# Antibody Fv variants against a type II toxin-antitoxin system death-on-curing family toxin

Target: MSEPHWIARNVADAIHQDQLKRHGGRAGVRDENAIESALARPRNKFSYSMRAKVWELAAAYGYGLARNHGYTDGNKRVAFAVMYTFLGLNGWHLRVSEPEVVVVVTDLAAGEITEPALAKWLKAHGVPEKG

Starting Fv, with heavy (HC) and light (LC) chains each numbered sequentially: VH: DVQLQESGPSLVKPSQTLSLTCSVTGDSISRNIWSWIRKFPGNRLEYMGYVTYKGSAYYNPSLKSRISITRDTSKNQYYLDLNSVTTEDTATYYCANSSGDYWGQGTLVTVSA VL: DIVLTQSPATLSVTPGNSVSLSCRASQSFFASYHWYQQKSHESPRLLIKYADELHSGIPSRFRGRGRGTRFRLSINSVETEDFGMYFCQQGSFDTSTFGGGTKLEIK

Here is the predicted structure of the unmutated complex.
Amino acid sequence: MSEPHWIARNVADAIHQDQLKRHGGRAGVRDENAIESALARPRNKFSYSMRAKVWELAAAYGYGLARNHGYTDGNKRVAFAVMYTFLGLNGWHLRVSEPEVVVVVTDLAAGEITEPALAKWLKAHGVPEKG
Amino acid sequence: DVQLQESGPSLVKPSQTLSLTCSVTGDSISRNIWSWIRKFPGNRLEYMGYVTYKGSAYYNPSLKSRISITRDTSKNQYYLDLNSVTTEDTATYYCANSSGDYWGQGTLVTVSA
Amino acid sequence: DIVLTQSPATLSVTPGNSVSLSCRASQSFFASYHWYQQKSHESPRLLIKYADELHSGIPSRFRGRGRGTRFRLSINSVETEDFGMYFCQQGSFDTSTFGGGTKLEIK
């Protein structure tokens, strides 16, 4: 695939602040390197495999953000919001109920879903954006 | 064919707990996400909360201190408990799956002294 | 909190005419939008999923559209069975909200 539009650090932080405004929680960064590592993960995956699909790169974002726990609060919401934003920037959106999202991101944070399984879930619920 | 049916009291006194049961046939409750919704007089709908196939429940923040949604997979039922009711809780209560494909018929609960 | 504003509150129409119902949301990051019909003494009936997907068994005279914060339900050539309440619903992370409804009534 051609190189996707990536999520920069300032965009991830803006998403984090927006999620705190909407849902509450304490602001701040718990571990700077954890956030940077999570954001680098999809770029590294793309650099080693030009066959990586958009949902595989989105899953790399979500897995890294939820598992690395770099923000003080809101890591699950940020993980989902970043995946959703990345897909949207790259011509995809999700058709899935919000409770199903809550289940999958809770499993992700608990280590109960693998990154490949998350990618499959995103693919199963993803639709191309037209126009 | 999935069917949902609400059951429970039609009259509850203020300060008591409103307890309702949703019986599900045609699907296992362990495989889906199940919701409670109510309709007030005047046709206003309020989403109350849901319980997931993992057994975790999530609630409307306006009800969070008073509401409990639970399930019993062996009976294929899920439940609503609403504590400390007032006359403002008078409504028709519906159970439904989270996607909205299937709804119970609804049960009117009146909260009155 | 997400607020859904439906307009108009009441819409009077002669059968055979077409109508459009509006639903506007406050800004939400991830949201899905759905439309329900509720007739007197019935449970809500899902019409449209995800803004524009017609639910199985719903007549093609119903059509949903919209993006962002503005959503519409159109009914081409209203039939007598279509009179009743129409609600939009928005789902977001951890919660869901219904609009206040539009009553579709015979003129």
């Amino acid at each position: 695939m051609s190189e996707p539009h990536w999520i920069a650090r300032n965009v991830a932080d803006a998403i984090h602040q927006d999620q705190l405004k909407r849902h509450g929680g304490r602001a701040g960064v718990r571990d700077e390197n954890a956030i940077e590592s999570a954001l680098a993960r999809p770029r590294n995956k793309f650099s080693y495999s030009m066959r990586a699909k958009v949902w595989e790169l989105a899953a790399a974002y979500g897995y890294g953000l939820a598992r690395n726990h770099g923000y003080t609060d809101g890591n699950k919401r940020v993980a989902f919001a970043v995946m959703y934003t990345f897909l949207g920037l790259n011509g995809w959106h999700l058709r899935v109920s919000e409770p199903e999202v809550v289940v999958v991101v809770t499993d992700l944070a608990a280590g109960e879903i693998t990154e490949p399984a998350l990618a499959k879930w995103l693919k199963a619920h993803g639709v191309p954006e037209k126009g | 064919d999935v069917q949902l049916q609400e059951s429970g009291p039609s009259l509850v006194k203020p300060s008591q707990t409103l307890s309702l049961t949703c019986s599900v046939t045609g699907d296992s409750i362990s495989r889906n996400i199940w919701s409670w919704i109510r309709k007030f007089p005047g046709n206003r709908l309020e989403y109350m909360g849901y319980v997931t196939y993992k057994g975790s429940a999530y609630y409307n923040p306006s009800l969070k201190s008073r509401i409990s949604i639970t399930r019993d997979t062996s009976k294929n039922q899920y439940y609503l408990d609403l504590n400390s009711v007032t006359t403002e809780d008078t409504a028709t209560y519906y159970c439904a799956n989270s996607s909205g494909d299937y709804w119970g018929q609804g049960t009117l609960v009146t909260v009155s002294a | 909190d997400i607020v859904l504003t439906q307009s108009p509150a009441t819409l009077s129409v002669t059968p055979g005419n077409s109508v459009s119902l509006s639903c506007r949301a406050s800004q939400s990051f991830f949201a899905s939008y759905h439309w329900y019909q509720q007739k007197s003494h019935e449970s809500p009936r899902l019409l449209i999923k995800y803004a524009d997907e017609l639910h199985s068994g719903i007549p093609s005279r119903f059509r949903g559209r919209g993006r962002g914060t503005r959503f519409r339900l159109s009914i081409n050539s209203v039939e007598t069975e279509d009179f009743g309440m129409y609600f939009c619903q928005q789902g977001s992370f951890d919660t869901s909200t219904f609009g206040g409804g539009t009553k579709l009534e015979i003129k």

Every structure and binding outcome here is a computational prediction, not a measurement.

## Mutant 1

HC Y58F and LC S28D/Y50T/D94E alter the starting design. HC Tyr58 rests on target Val102, LC Ser28 grazes Arg22, LC Tyr50 lies against Arg95 and Val96, and LC Asp94 pairs with Arg77.

The predicted effect on binding is severely detrimental, and no reliable pose emerges. Threonine may be too short to replace the LC Tyr50 ring, though any of the substitutions could contribute.

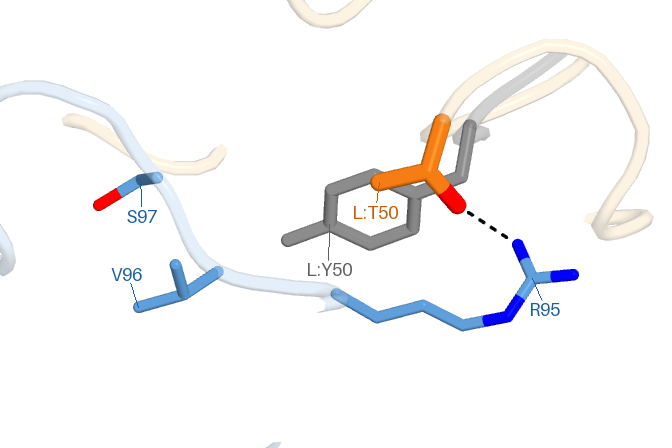
LC Y50T beside Arg95, Val96 and Ser97, with the old side chain gray, the new one orange and target residues blue. The close-ups each come from a single predicted structure, whose polar contacts are dashed; the text counts only contacts that most of the models share.

## Mutant 2

HC Y50G/Y53N and LC F30I/G91L replace the HC tyrosines on target Pro99 and Val103, the LC phenylalanine against Phe80, Tyr84, Glu98 and Val101, and a glycine near Glu98.

With these, the modelled complex seems far more loosely bound and has no dependable geometry. Removing three aromatic rings probably sacrifices too much hydrophobic packing.

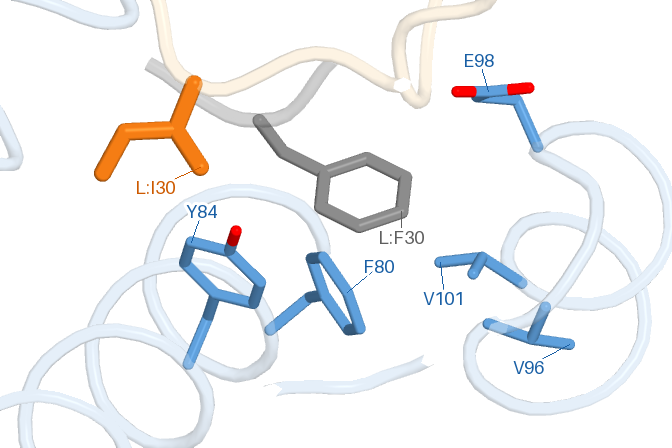
LC F30I, overlaid on the earlier design's pose, near target Phe80, Tyr84, Glu98 and Val101.

## Mutant 3

LC S28F/F30L/Y50R/D52G changes Ser28 near target Arg22, Phe30 on the Phe80 patch, and Tyr50 and Asp52, which both hold target Arg95.

The computed call: much worse, with no credible docking. Introducing an arginine while deleting a carboxylate plausibly turns attraction to Arg95 into repulsion.

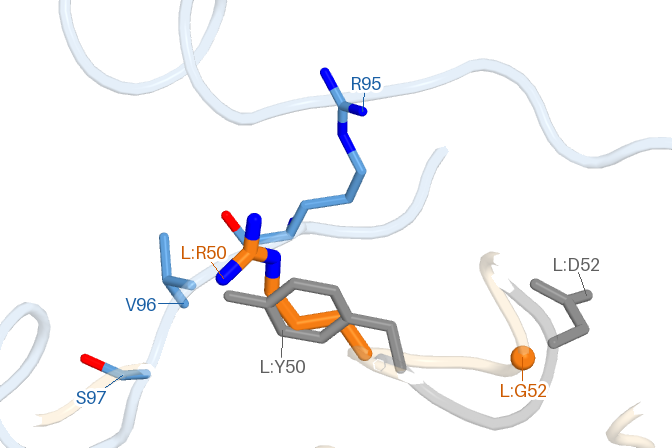
LC Y50R/D52G beside target Arg95, Val96 and Ser97.

## Mutant 4

HC T52L and LC F29Y/F30T/D52E affect residues touching target Val103, Ala81, the Phe80 patch and Arg95, respectively.

These substitutions are predicted to reduce affinity sharply, leaving the pose unresolved. A small, polar threonine seems a poor partner for the target's aromatic rings, but its contribution is not isolated.

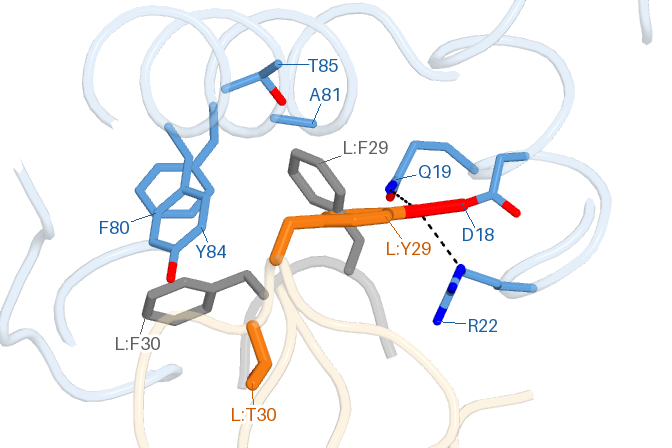
LC F29Y/F30T near target Arg22, Phe80, Ala81 and Tyr84.

## Mutant 5

LC Y50T/F93N replaces the tyrosine on target Arg95 and Val96, and the CDR-L3 phenylalanine against Arg77, Val101, Val102 and Val105.

In this variant, predicted recognition is far poorer, again without a trustworthy pose. Asparagine would cover those valines badly, although Y50T, shared with mutant 1, is also suspect.

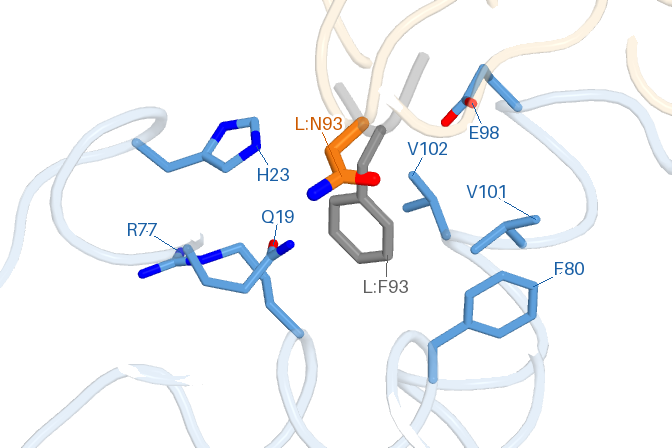
LC F93N near target Arg77, Phe80, Val101 and Val102.

## Mutant 6

HC Y50F and LC F30L/Y50F/D52N revisit the residues on target Pro99, the Phe80 patch and Arg95.

Within the binder, these changes decrease predicted affinity. Both new phenylalanines preserve the tyrosines' contacts, and HC Phe50 adds Val102. However, LC Leu30 gains Ala81 while losing Glu98 and Val101, and LC Asn52 offers Arg95 only a hydrogen bond in place of a salt bridge. Either could explain the decline.

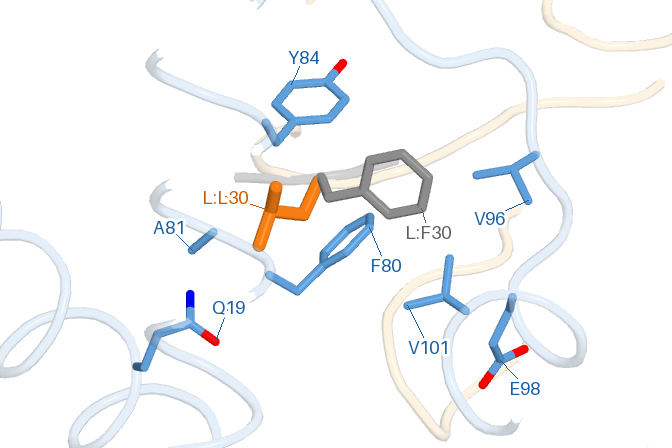
LC F30L among target Phe80, Ala81, Tyr84, Glu98 and Val101.

## Mutant 7

HC S30T/S99E and LC A31N/S96I change largely unengaged positions. Only LC Ala31 brushes the target, at Glu98.

The predicted effect on binding is favorable, and this mutant becomes the incumbent. LC Ile96 now packs against target Glu98 and Pro99, a plausible source of the gain. HC Tyr53 also acquires a hydrogen bond to Glu100, and HC Ser98 reaches Pro99. LC Asn31 only skims Tyr84, HC Thr30 stays unengaged, and HC Glu99 sits near the like-charged Glu100, so the substitutions need not all help.

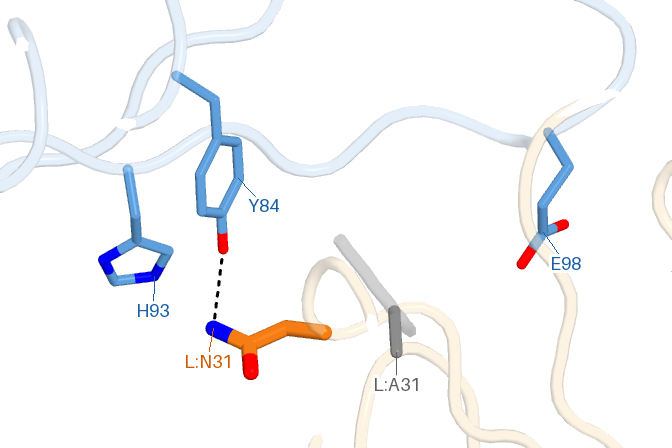
LC A31N near target Tyr84, His93 and Glu98.

## Mutant 8

HC Y50F/Y58V and LC F30I/G91Q alter the new incumbent. The HC tyrosines cover target Pro99 and Val102, LC Phe30 contacts Phe80, Ala81 and Tyr84, and the LC Gly91 backbone bonds to Glu98.

With these, the modelled complex seems more loosely bound. HC Phe50 keeps Pro99 and LC Gln91 engages Glu98, but HC Val58 scarcely reaches Val102 and LC Ile30 loses Phe80. The smaller side chains probably leave hydrophobic surface uncovered.

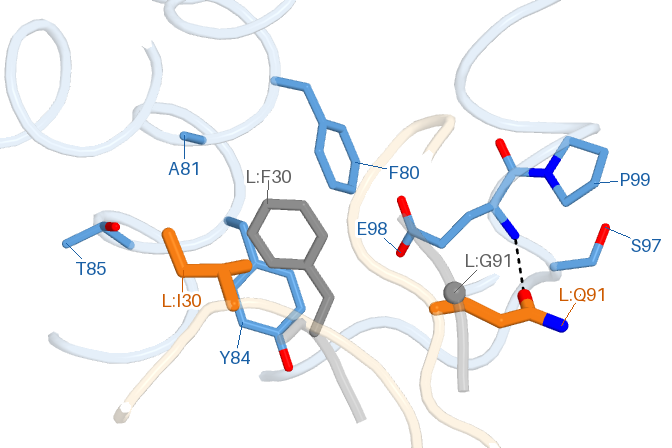
LC F30I/G91Q near target Phe80, Ala81, Tyr84 and Glu98.

## Mutant 9

HC I33Y/K54R enlarges the isoleucine on target Pro99 and Glu100, and the lysine paired with Asp107 and Glu112.

The computed call: much worse. Yet Arg54 keeps both salt bridges and Tyr33 adds Val103. The visible losses are next door, where HC Tyr53 releases Glu100 and HC Ser98 leaves Pro99. Extra bulk may displace these neighbors, though the contacts hardly explain so large a drop.

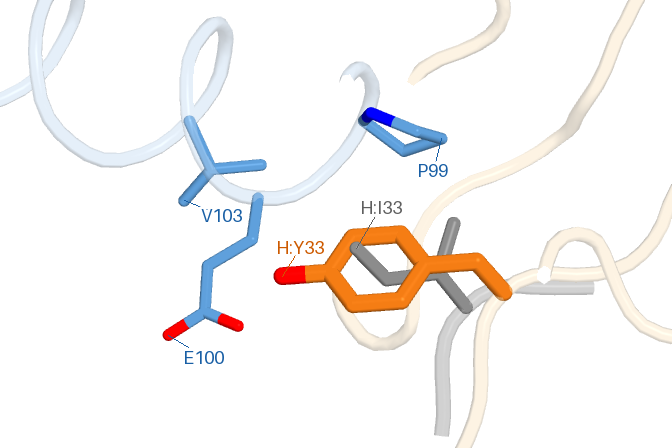
HC I33Y against target Pro99, Glu100 and Val103.

## Mutant 10

HC N32R and LC S92D replace an asparagine with no stable target contact and a serine grazing target His23 and Glu98.

These substitutions are predicted to enhance affinity, and both pass into the new incumbent. LC Asp92 forms a salt bridge with Arg22, and both hydrogen-bonds to and packs against His23. HC Arg32 remains unengaged, so the carboxylate is the likelier contributor, although it is never tested alone.

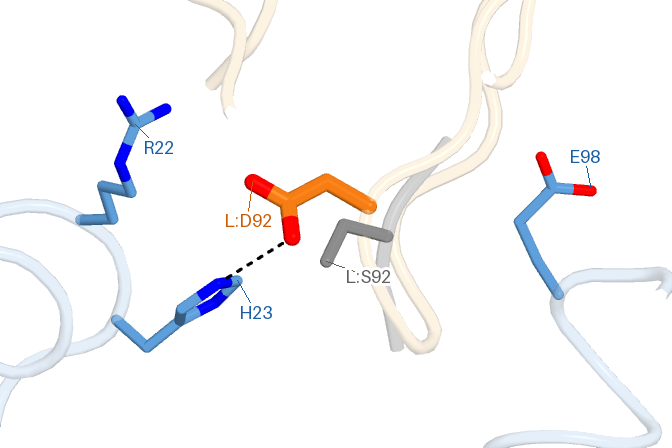
LC S92D beside target Arg22, His23 and Glu98.

## Mutant 11

HC E99D and LC S28T/Y50E/D52Y come next. HC Glu99 neighbors target Glu100, and the LC Ser28 backbone bonds to Arg22. LC Tyr50 covers Arg95 and Val96 and bonds to the Ser97 backbone, while LC Asp52 now only brushes Arg95.

In this variant, predicted recognition is far poorer. LC Thr28 keeps its bond and HC Asp99 avoids Glu100, but LC Glu50 makes only glancing contact and LC Tyr52 none that persists. This loop of the target apparently needs a ring at LC 50 more than a complementary charge.

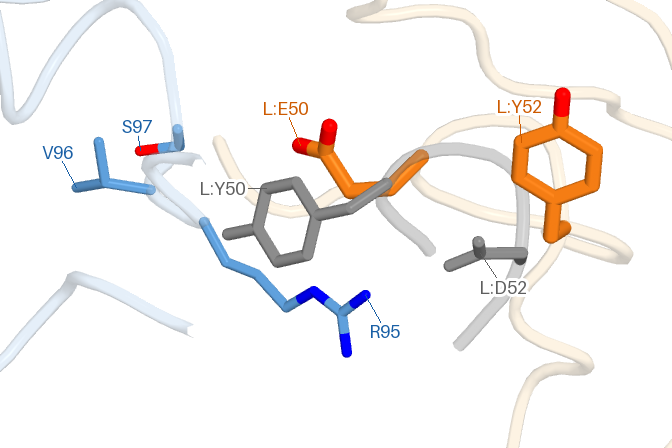
LC Y50E/D52Y beside target Arg95, Val96 and Ser97.

## Mutant 12

HC Y53R and LC S32N replace hydrogen-bond partners of target Glu100 and Glu98, respectively. The tyrosine also rests on Val103.

Within the binder, these changes leave predicted affinity about the same, so the incumbent stays. HC Arg53 gains a salt bridge to Glu100 but gives up Val103, while LC Asn32 trades its hydrogen bond for packing on Glu98. Gains and losses may simply cancel.

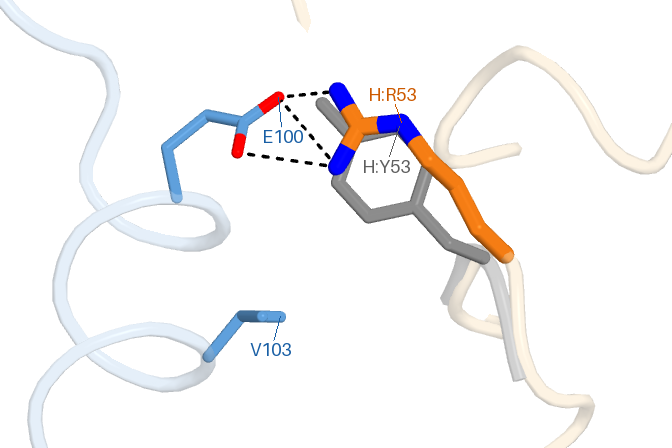
HC Y53R near target Glu100 and Val103.

## Mutant 13

HC Y53R/E99D and LC N31S/D92S change both HC residues near target Glu100, the LC asparagine whose backbone now bonds to Tyr84, and the aspartate holding Arg22 and His23.

The predicted effect on binding is roughly neutral, and nothing is carried forward. The LC serines lose those contacts, but HC Arg53 pairs with Glu100 and HC Asp99 escapes the like-charge contact. These gains may compensate, and LC Asp92 is evidently not indispensable.

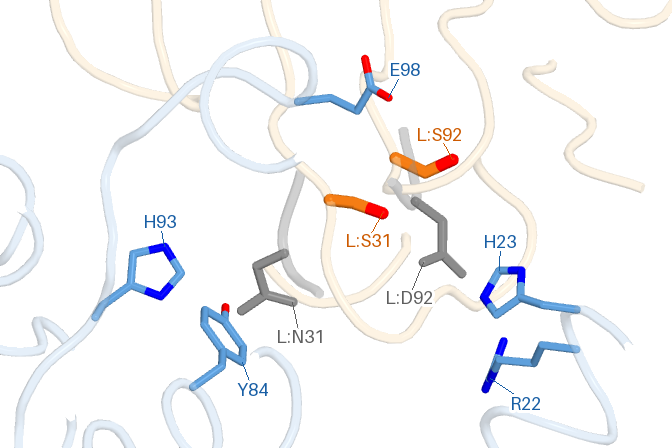
LC N31S/D92S near target Arg22, His23, Tyr84 and Glu98.

## Mutant 14

LC S32N/H55N replaces the serine bonded to target Glu98 and a histidine with no lasting target contact.

With these, the modelled complex seems about as tightly bound, and the incumbent stands. Asn55 stays unengaged, while Asn32 bonds to both Glu98 and the Val96 backbone. As in mutant 12, asparagine seems tolerated without a net benefit.

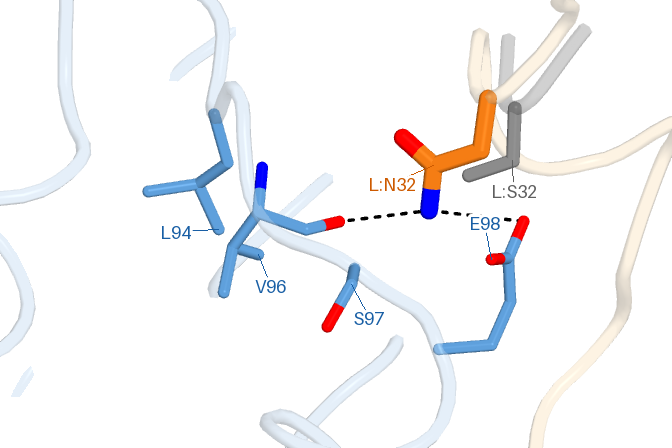
LC S32N beside target Val96, Ser97 and Glu98.

## Mutant 15

HC T52P/E99S and LC D52S/F93P alter residues on target Val103, near Glu100, at the edge of Arg95, and against His23, Arg77, Phe80 and Val101, respectively.

The computed call: much worse, with no convincing pose. The prolines could distort CDR-H2 and CDR-L3, and losing LC Phe93 probably removes a hydrophobic anchor.

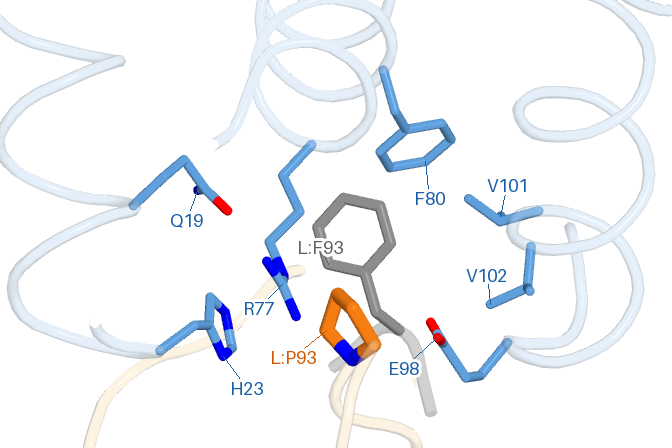
LC F93P near target His23, Arg77, Phe80 and Val101.

## The best design and what the target wants

Mutant 10 is the best overall, carrying HC S30T/N32R/S99E and LC A31N/S92D/S96I. It has a confidently modelled interface and better predicted binding than the start.

Final sequence: VH: DVQLQESGPSLVKPSQTLSLTCSVTGDSITRRIWSWIRKFPGNRLEYMGYVTYKGSAYYNPSLKSRISITRDTSKNQYYLDLNSVTTEDTATYYCANSEGDYWGQGTLVTVSA VL: DIVLTQSPATLSVTPGNSVSLSCRASQSFFNSYHWYQQKSHESPRLLIKYADELHSGIPSRFRGRGRGTRFRLSINSVETEDFGMYFCQQGDFDTITFGGGTKLEIK

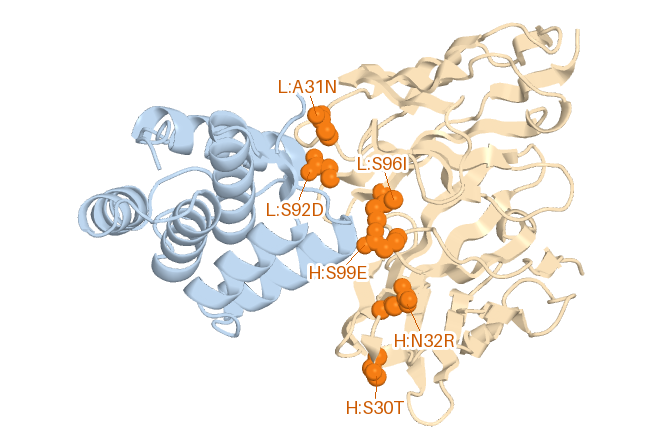
The whole final complex, with the target pale blue, the binder pale orange and side chains that differ from the start as orange spheres.

The predictions favor an aromatic core: LC Phe30 on target Phe80, Ala81 and Tyr84, LC Phe93 on Arg77, Phe80 and Val101, and LC Tyr50 along Arg95 and Val96. Every mutant removing one of these rings fares worse, although always alongside other substitutions. The target helix from Pro99 to Val103 appears to want close nonpolar cover from HC Ile33, Tyr50, Thr52 and Tyr58, supplemented by LC Ile96.

Around this core, the models favor complementary charge: HC Lys54 for target Asp107 and Glu112, LC Glu53 for Arg95 and, less certainly, LC Asp92 for Arg22 and His23. HC 53 accepts tyrosine or arginine opposite Glu100, and LC 32 accepts serine or asparagine opposite Glu98.

They disfavor shrinking the aromatic anchors, placing a charge at LC 50, enlarging HC 33 and 54 together, and putting prolines at HC 52 and LC 93. Both predicted improvements come from changing underused positions while leaving the core intact.